# A nanobody against a Mesorhizobium OB domain, swap by swap

A tryptophan on a β-strand was the landmark of this site on the transport-associated OB type 2 domain-containing protein from an unclassified Mesorhizobium.

Target sequence: MISAGAIVTVIGVPEDLKDDLPGDEMRTKELFLGCVGRKFEVVSVTNNSGTHLLELEVGEVFGEPAYMHSIWIEERYVSAVNPPAHEA

Starting nanobody: EVQLVESGGGLVQPGGSLTLSCAASGFSVSNYTMAWYRQAPGKKRELVAGIDTDGITTYMDSVKGRFTISRDNAKNSVYLQMNSLRAEDTAVYYCAAIVFVSFGAATYWGQGTLVTVSS

Structure prediction before any mutation:
């Protein structure tokens, strides 16, 4: 289980990710896809009926300060980046 | 360009009232869940109130009965009426637009407006 403060790499996006909104105003699909391969610090974690969601600040995907955009993403779409200090 | 601009923050005594406003541009507030969050110094940002596309509202427990979220689609704006303010309500308040996806979400933030509740 990944905790707040951990560094993760986004390795995928939800399978049915679409712009379900009227028009394409918010560019949500582009935001999520732009996270893939990037590293983020986990801001918070929640457990919604057995589904673990991680909050990441991702504004840099659009060239903005990190806090300007957040995503909640399932733990299965990220990989922990910071192995234990004795890994070397 | 998506933009959210909060206003109405300030210094108020305990028991006082403030109305926060959030003017949106680049999207229609009628099409998204809108919310107010707050962040006190040294604390994580927390959800205060939300209003969905059907007008259904939700509130964190500590503000129920004191705060009211509303939306004016004609002015493309969202409001937070804050009554019976307490010192613990001191925080930067952020307007947010929320896009839900399958088992996830994206949140688009404003810059924030400071509310200070102090004697």

The nanobody's CDR3 paired, backbone to backbone, with the strand carrying target Ser70 and Trp72, while CDR1 rested against a loop bearing target Glu25 and Met26. Numbering is sequential along each chain and follows no antibody scheme.

All structures and outcomes here were computed predictions about the interface, and none was measured. Each step was compared with the incumbent, the best design up to that point.

## 1. Gly104Leu

Gly104, in CDR3, only grazed target Trp72. With leucine there, the design scored below the incumbent. Leucine reached target Pro14, Phe32 and Ile73, but binder Phe103 left target Glu74, suggesting that making room for a side chain disturbed the loop.

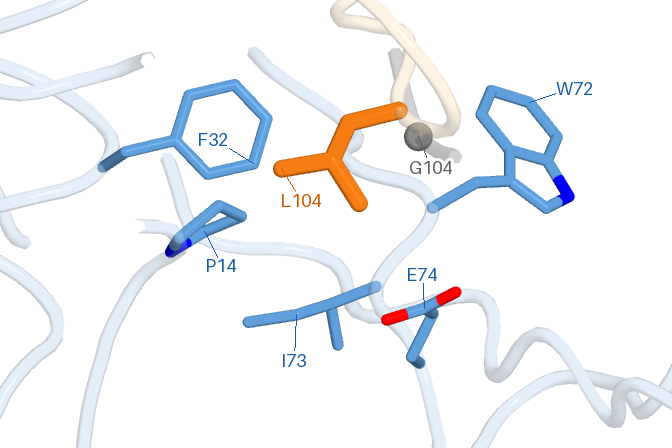
Gly104Leu, with the old residue in gray, the new in orange, and target Pro14, Phe32, Trp72, Ile73 and Glu74 in blue. Throughout, dashed lines are the polar contacts of just the one model drawn; a bond that most other predictions lack is treated as absent in the text.

## 2. Ala105Lys

Ala105, in CDR3, lay against target Trp72 and shared a backbone hydrogen bond with it. The lysine variant ranked worse. Both interactions survived, so the contacts offered no clear explanation.

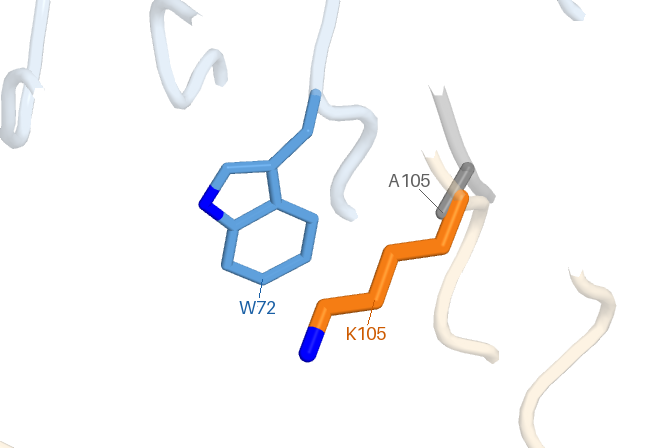
Ala105Lys beside target Trp72.

## 3. Thr107Tyr

Thr107, in CDR3, paired through its backbone with target Ser70. Tyrosine strengthened the modelled interaction and was carried forward. The pairing held, and the new ring settled against target Trp72. This aromatic contact probably outweighed the loss of binder Ala105's packing there and of a hydrogen bond from binder Ser102 to target Asp16.

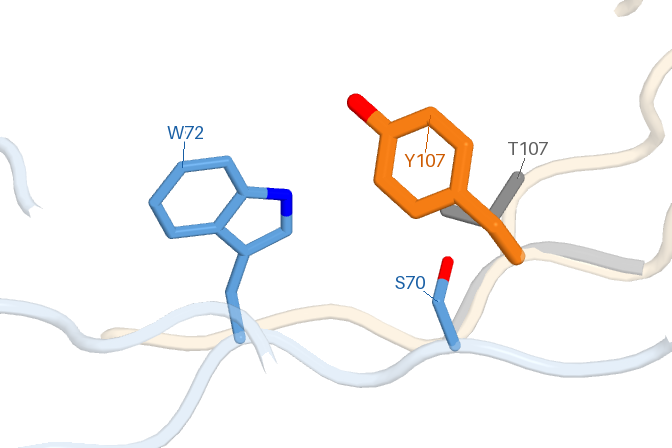
Thr107Tyr with target Ser70 and Trp72.

## 4. Ala105Phe

Binder Ala105 now held target Trp72 only through the backbone. Phenylalanine scored far below the incumbent. It added packing against Trp72, but binder Ser102 lost its backbone bond to target Asp16, and binder Phe103 moved from target Thr51 to Pro14. The bulk apparently displaced the neighbouring loop.

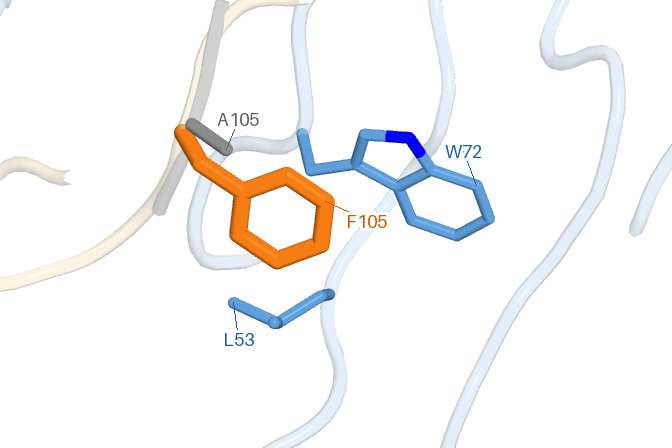
Ala105Phe with target Leu53 and Trp72.

## 5. Val101Thr

Val101, in CDR3, sat against target Leu17 and Phe32. The threonine variant was expected to be a weaker binder. It lost both contacts and merely brushed target Leu21. Threonine resembles valine in shape but replaces a methyl with a hydroxyl, probably a poor match for this hydrophobic patch.

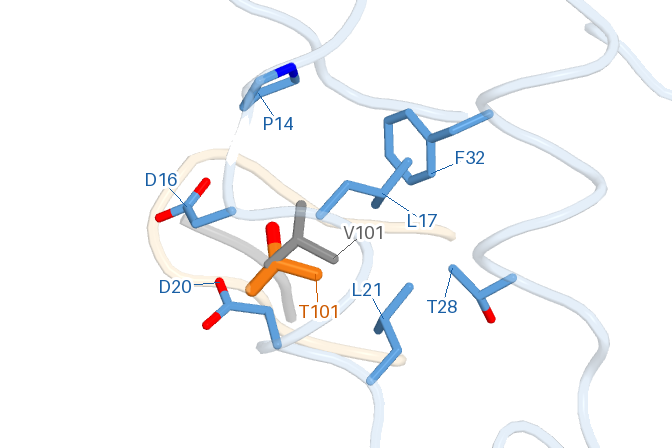
Val101Thr among target residues including Leu17, Leu21 and Phe32.

## 6. Phe27Leu, Asn31Ser and Tyr107Arg

In CDR1, Phe27 covered target Glu25 and Met26, and Asn31 skimmed Glu25. Binder Tyr107 engaged target Ser70 and Trp72. Together the swaps ranked far worse.

Arginine kept tyrosine's partners, but leucine lost Glu25 and serine only grazed target Leu21. Binder Val101 also left its hydrophobic patch. Poorer packing was a plausible cause, though no single swap could be blamed.

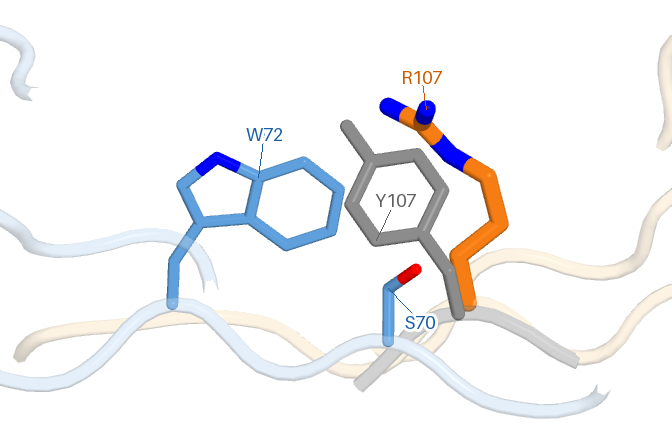
Tyr107Arg with target Ser70 and Trp72.

## 7. Ala106Leu

Ala106, in CDR3, made light contact with target Thr28, Leu31, Phe32, Ser70 and Ile71. Leucine made the modelled interaction much weaker. It pressed against Thr28, Leu31 and Ile71, while binder residues 101 to 103 lost contacts with target Leu17, Asp16 and Thr51. The space between the target's helix and strand was probably too tight: a lightly touching residue does not always have room to grow.

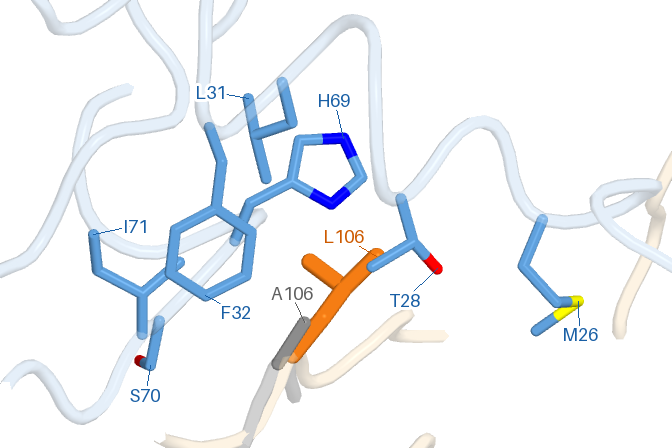
Ala106Leu among target residues including Thr28, Leu31 and Ile71.

## 8. Tyr108Leu

Tyr108, in CDR3, lay against target Met26, Leu31 and His69, and hydrogen-bonded to target Thr28 and the Met26 backbone. The leucine variant ranked better and became the incumbent.

Leucine retained only the Met26 packing, while binder Tyr32 gained a hydrogen bond to the backbone of target Glu25. The contacts did not readily explain the gain, though a smaller side chain may have let CDR1 settle more comfortably.

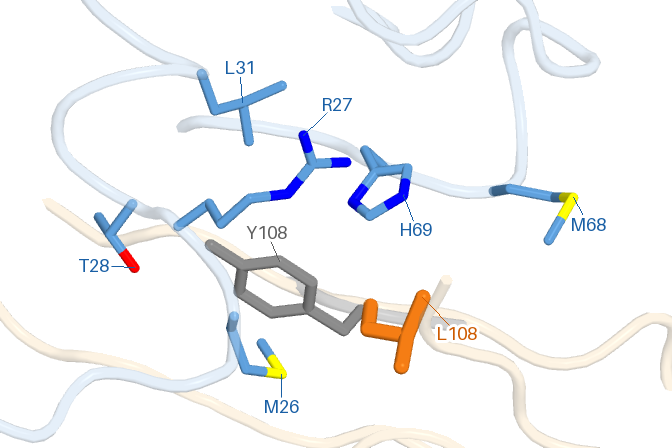
Tyr108Leu with target residues including Met26, Thr28, Leu31 and His69.

## 9. Val101Leu

Binder Val101 still rested on target Leu17 and Phe32. Leucine scored about level with the incumbent, so valine stayed. The longer side chain touched the same residues, consistent with a patch that accepted either hydrophobic shape.

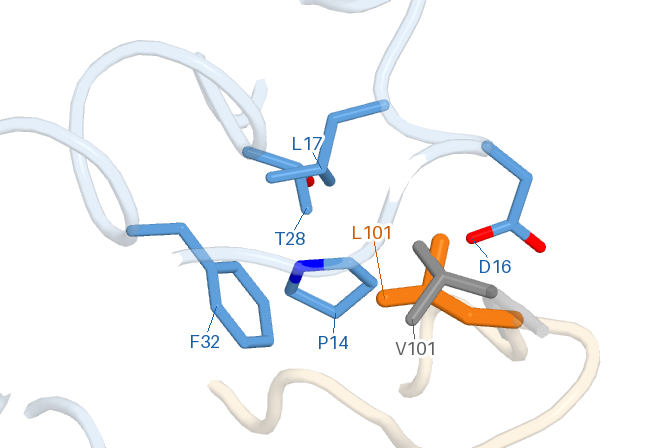
Val101Leu with target residues including Leu17 and Phe32.

## 10. Phe103Ser, Ala105Val and Tyr107His

In CDR3, Phe103 contacted target Thr51 and Glu74, Ala105 paired with target Trp72, and Tyr107 leaned on that tryptophan. The combination ranked worse.

Serine gained a hydrogen bond to Glu74 and valine touched Trp72, while histidine kept its backbone bond to target Ser70 but lost the tryptophan. Removing the larger aromatic rings may have cost more than these additions returned, but the effects could not be separated.

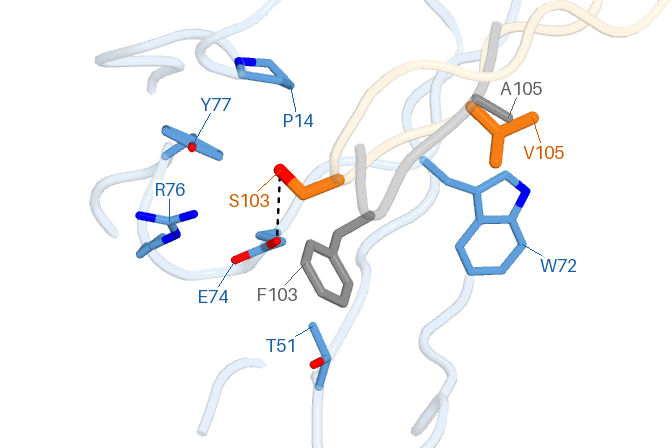
Phe103Ser and Ala105Val with target residues including Thr51, Trp72 and Glu74.

## 11. Ser28Thr

Ser28, in CDR1, hydrogen-bonded through its backbone to target Glu25. Threonine left the ranking essentially unchanged and was not adopted. The bond persisted, as might be expected when it does not involve the side chain being swapped.

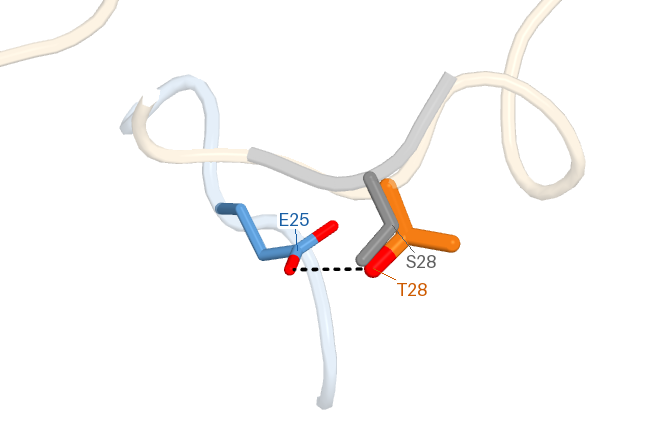
Ser28Thr beside target Glu25.

## 12. Ser102Thr

Ser102, in CDR3, used both backbone and side chain to hydrogen-bond with target Asp16. The modelled interaction was about as strong with threonine, and the incumbent stood. The same bonds formed, suggesting that either hydroxyl could serve the carboxylate.

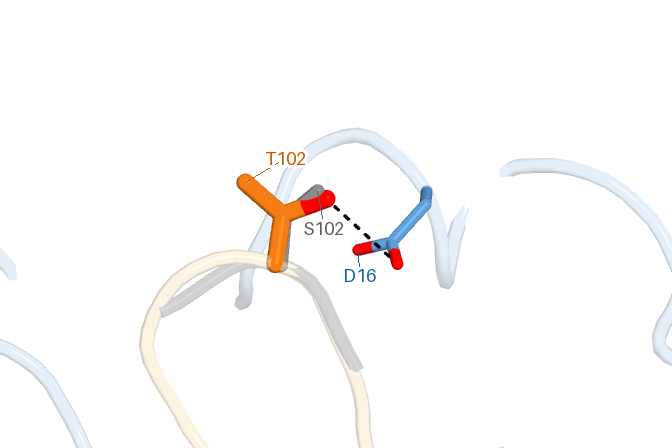
Ser102Thr beside target Asp16.

## 13. Ala105Phe

This swap recurred with binder Leu108 now in place and Ala105 still paired with target Trp72. Again it ranked far worse. The ring met Trp72, and binder Phe103 gained hydrophobic contacts, but binder Ser102 once more lost its backbone bond to target Asp16. The repetition supported the idea that bulk here distorted CDR3.

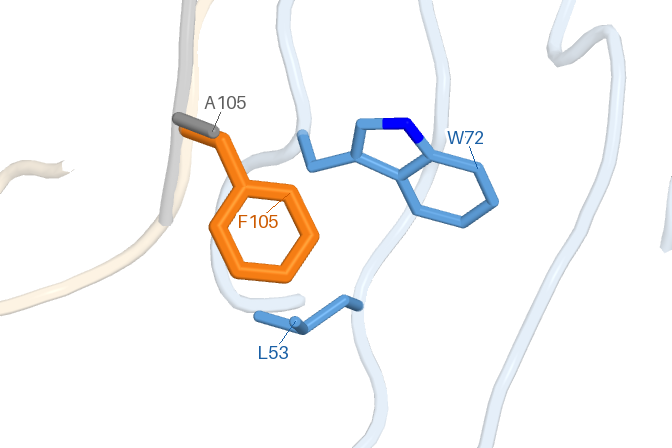
Ala105Phe alongside target Leu53 and Trp72.

## 14. Val101Leu, Ser102Thr and Phe103Met

Binder Val101 touched target Leu17 and Phe32, binder Ser102 bonded to target Asp16, and binder Phe103 lay on target Thr51 and Glu74. The variant scored above the incumbent, and all three swaps were kept.

Leucine added target Pro14 and Asp16 to its contacts, threonine preserved the hydrogen bonds, and methionine additionally reached target Asn48 and Leu53. The first two swaps had been neutral alone, so flexible methionine may have fitted the strands better, or the three may have worked together. Methionine was never tried by itself.

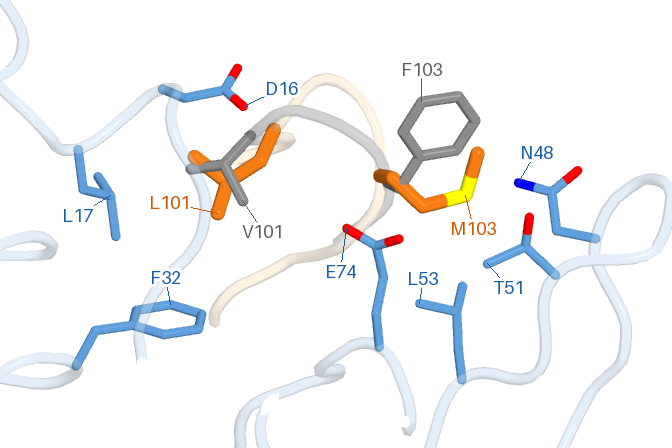
Val101Leu and Phe103Met with target Asp16, Leu17, Phe32, Asn48, Thr51, Leu53 and Glu74.

## 15. Leu108Tyr

Binder Leu108 rested against target Met26. Restoring tyrosine weakened the modelled interaction. Its earlier contacts all returned, but binder Tyr32 traded bonds to target Asp24 and the Glu25 backbone for one to the Glu25 side chain, and binder Gln111 left target Tyr67. As step 8 had suggested, tyrosine may have made its contacts at the expense of other residues.

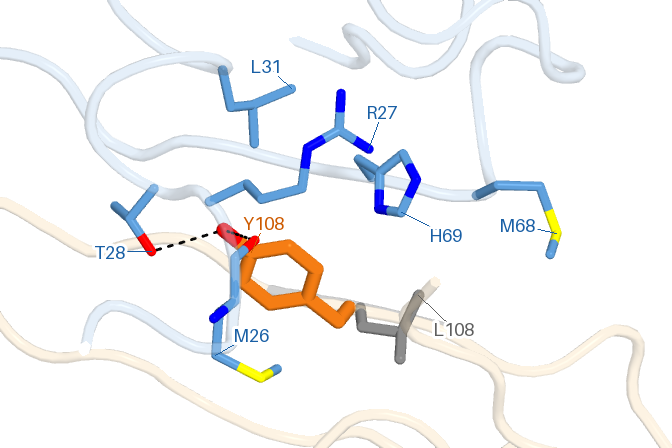
Leu108Tyr with target residues including Met26, Thr28, Leu31 and His69.

## 16. Gly104Arg

Binder Gly104 lay just within reach of target Leu53 and Trp72. The arginine variant was expected to bind more weakly. It formed salt bridges with target Asp16 and Glu74 and touched target Pro14 and Phe32, but approached the like-charged target Arg76. Binder Leu101 also lost target Pro14 and Leu17. Since uncharged leucine had ranked worse here too, crowding or lost glycine flexibility seemed likelier than repulsion alone.

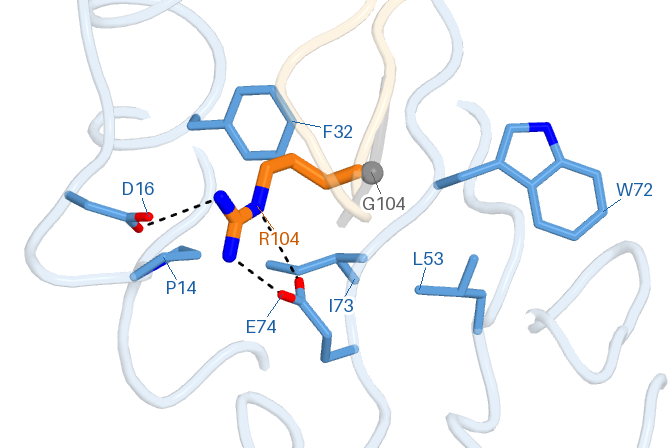
Gly104Arg with target residues including Pro14, Asp16, Phe32 and Glu74.

## 17. Gly26Arg, Asn31His and Ala105Val

In CDR1, Gly26 brushed target Glu25 and Asn31 hydrogen-bonded to it. Binder Ala105 paired with and lay against target Trp72. This set scored far below the incumbent.

Each new residue kept its predecessor's contacts, but binder Tyr32, Met103 and Gln111 lost target Asp24, Leu53 and Tyr67, respectively. The result fitted a preference for alanine at 105 without isolating that swap.

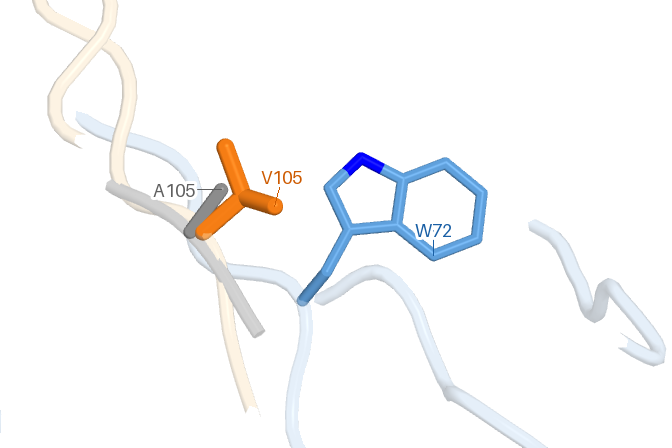
Ala105Val beside target Trp72.

## The final design and what the target wants

The best design came from step 14 and ranked far better than the start. It carried Val101Leu, Ser102Thr, Phe103Met, Thr107Tyr and Tyr108Leu.

Final nanobody: EVQLVESGGGLVQPGGSLTLSCAASGFSVSNYTMAWYRQAPGKKRELVAGIDTDGITTYMDSVKGRFTISRDNAKNSVYLQMNSLRAEDTAVYYCAAIVFLTMGAAYLWGQGTLVTVSS

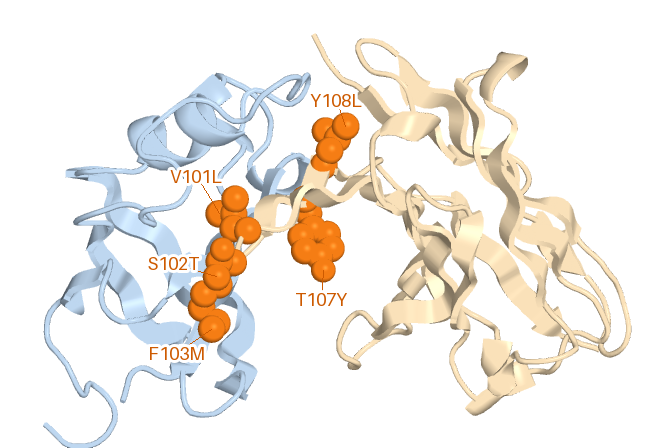
The final complex, with the target in pale blue, the binder in pale orange, and side chains that differ from the start as orange spheres.

The predictions favored a binder whose backbone at 105, 107 and 109 paired with target Trp72, Ser70 and Met68, with tyrosine at 107 lying against the tryptophan. Earlier in CDR3, they favored a hydrophobic side chain at 101 for target Leu17 and Phe32, and accepted serine or threonine at 102 for target Asp16. Methionine at 103 did well alongside binder Leu101 and Thr102. Leucine was preferred to tyrosine at 108, beside target Met26, while CDR1 held the adjoining acidic residues, target Asp24 and Glu25.

The predictions disfavored polar threonine at binder position 101 and every enlargement tried at binder Gly104, Ala105 and Ala106. Larger residues in that stretch often gained contacts of their own while their neighbours lost others, so the models favored keeping it small.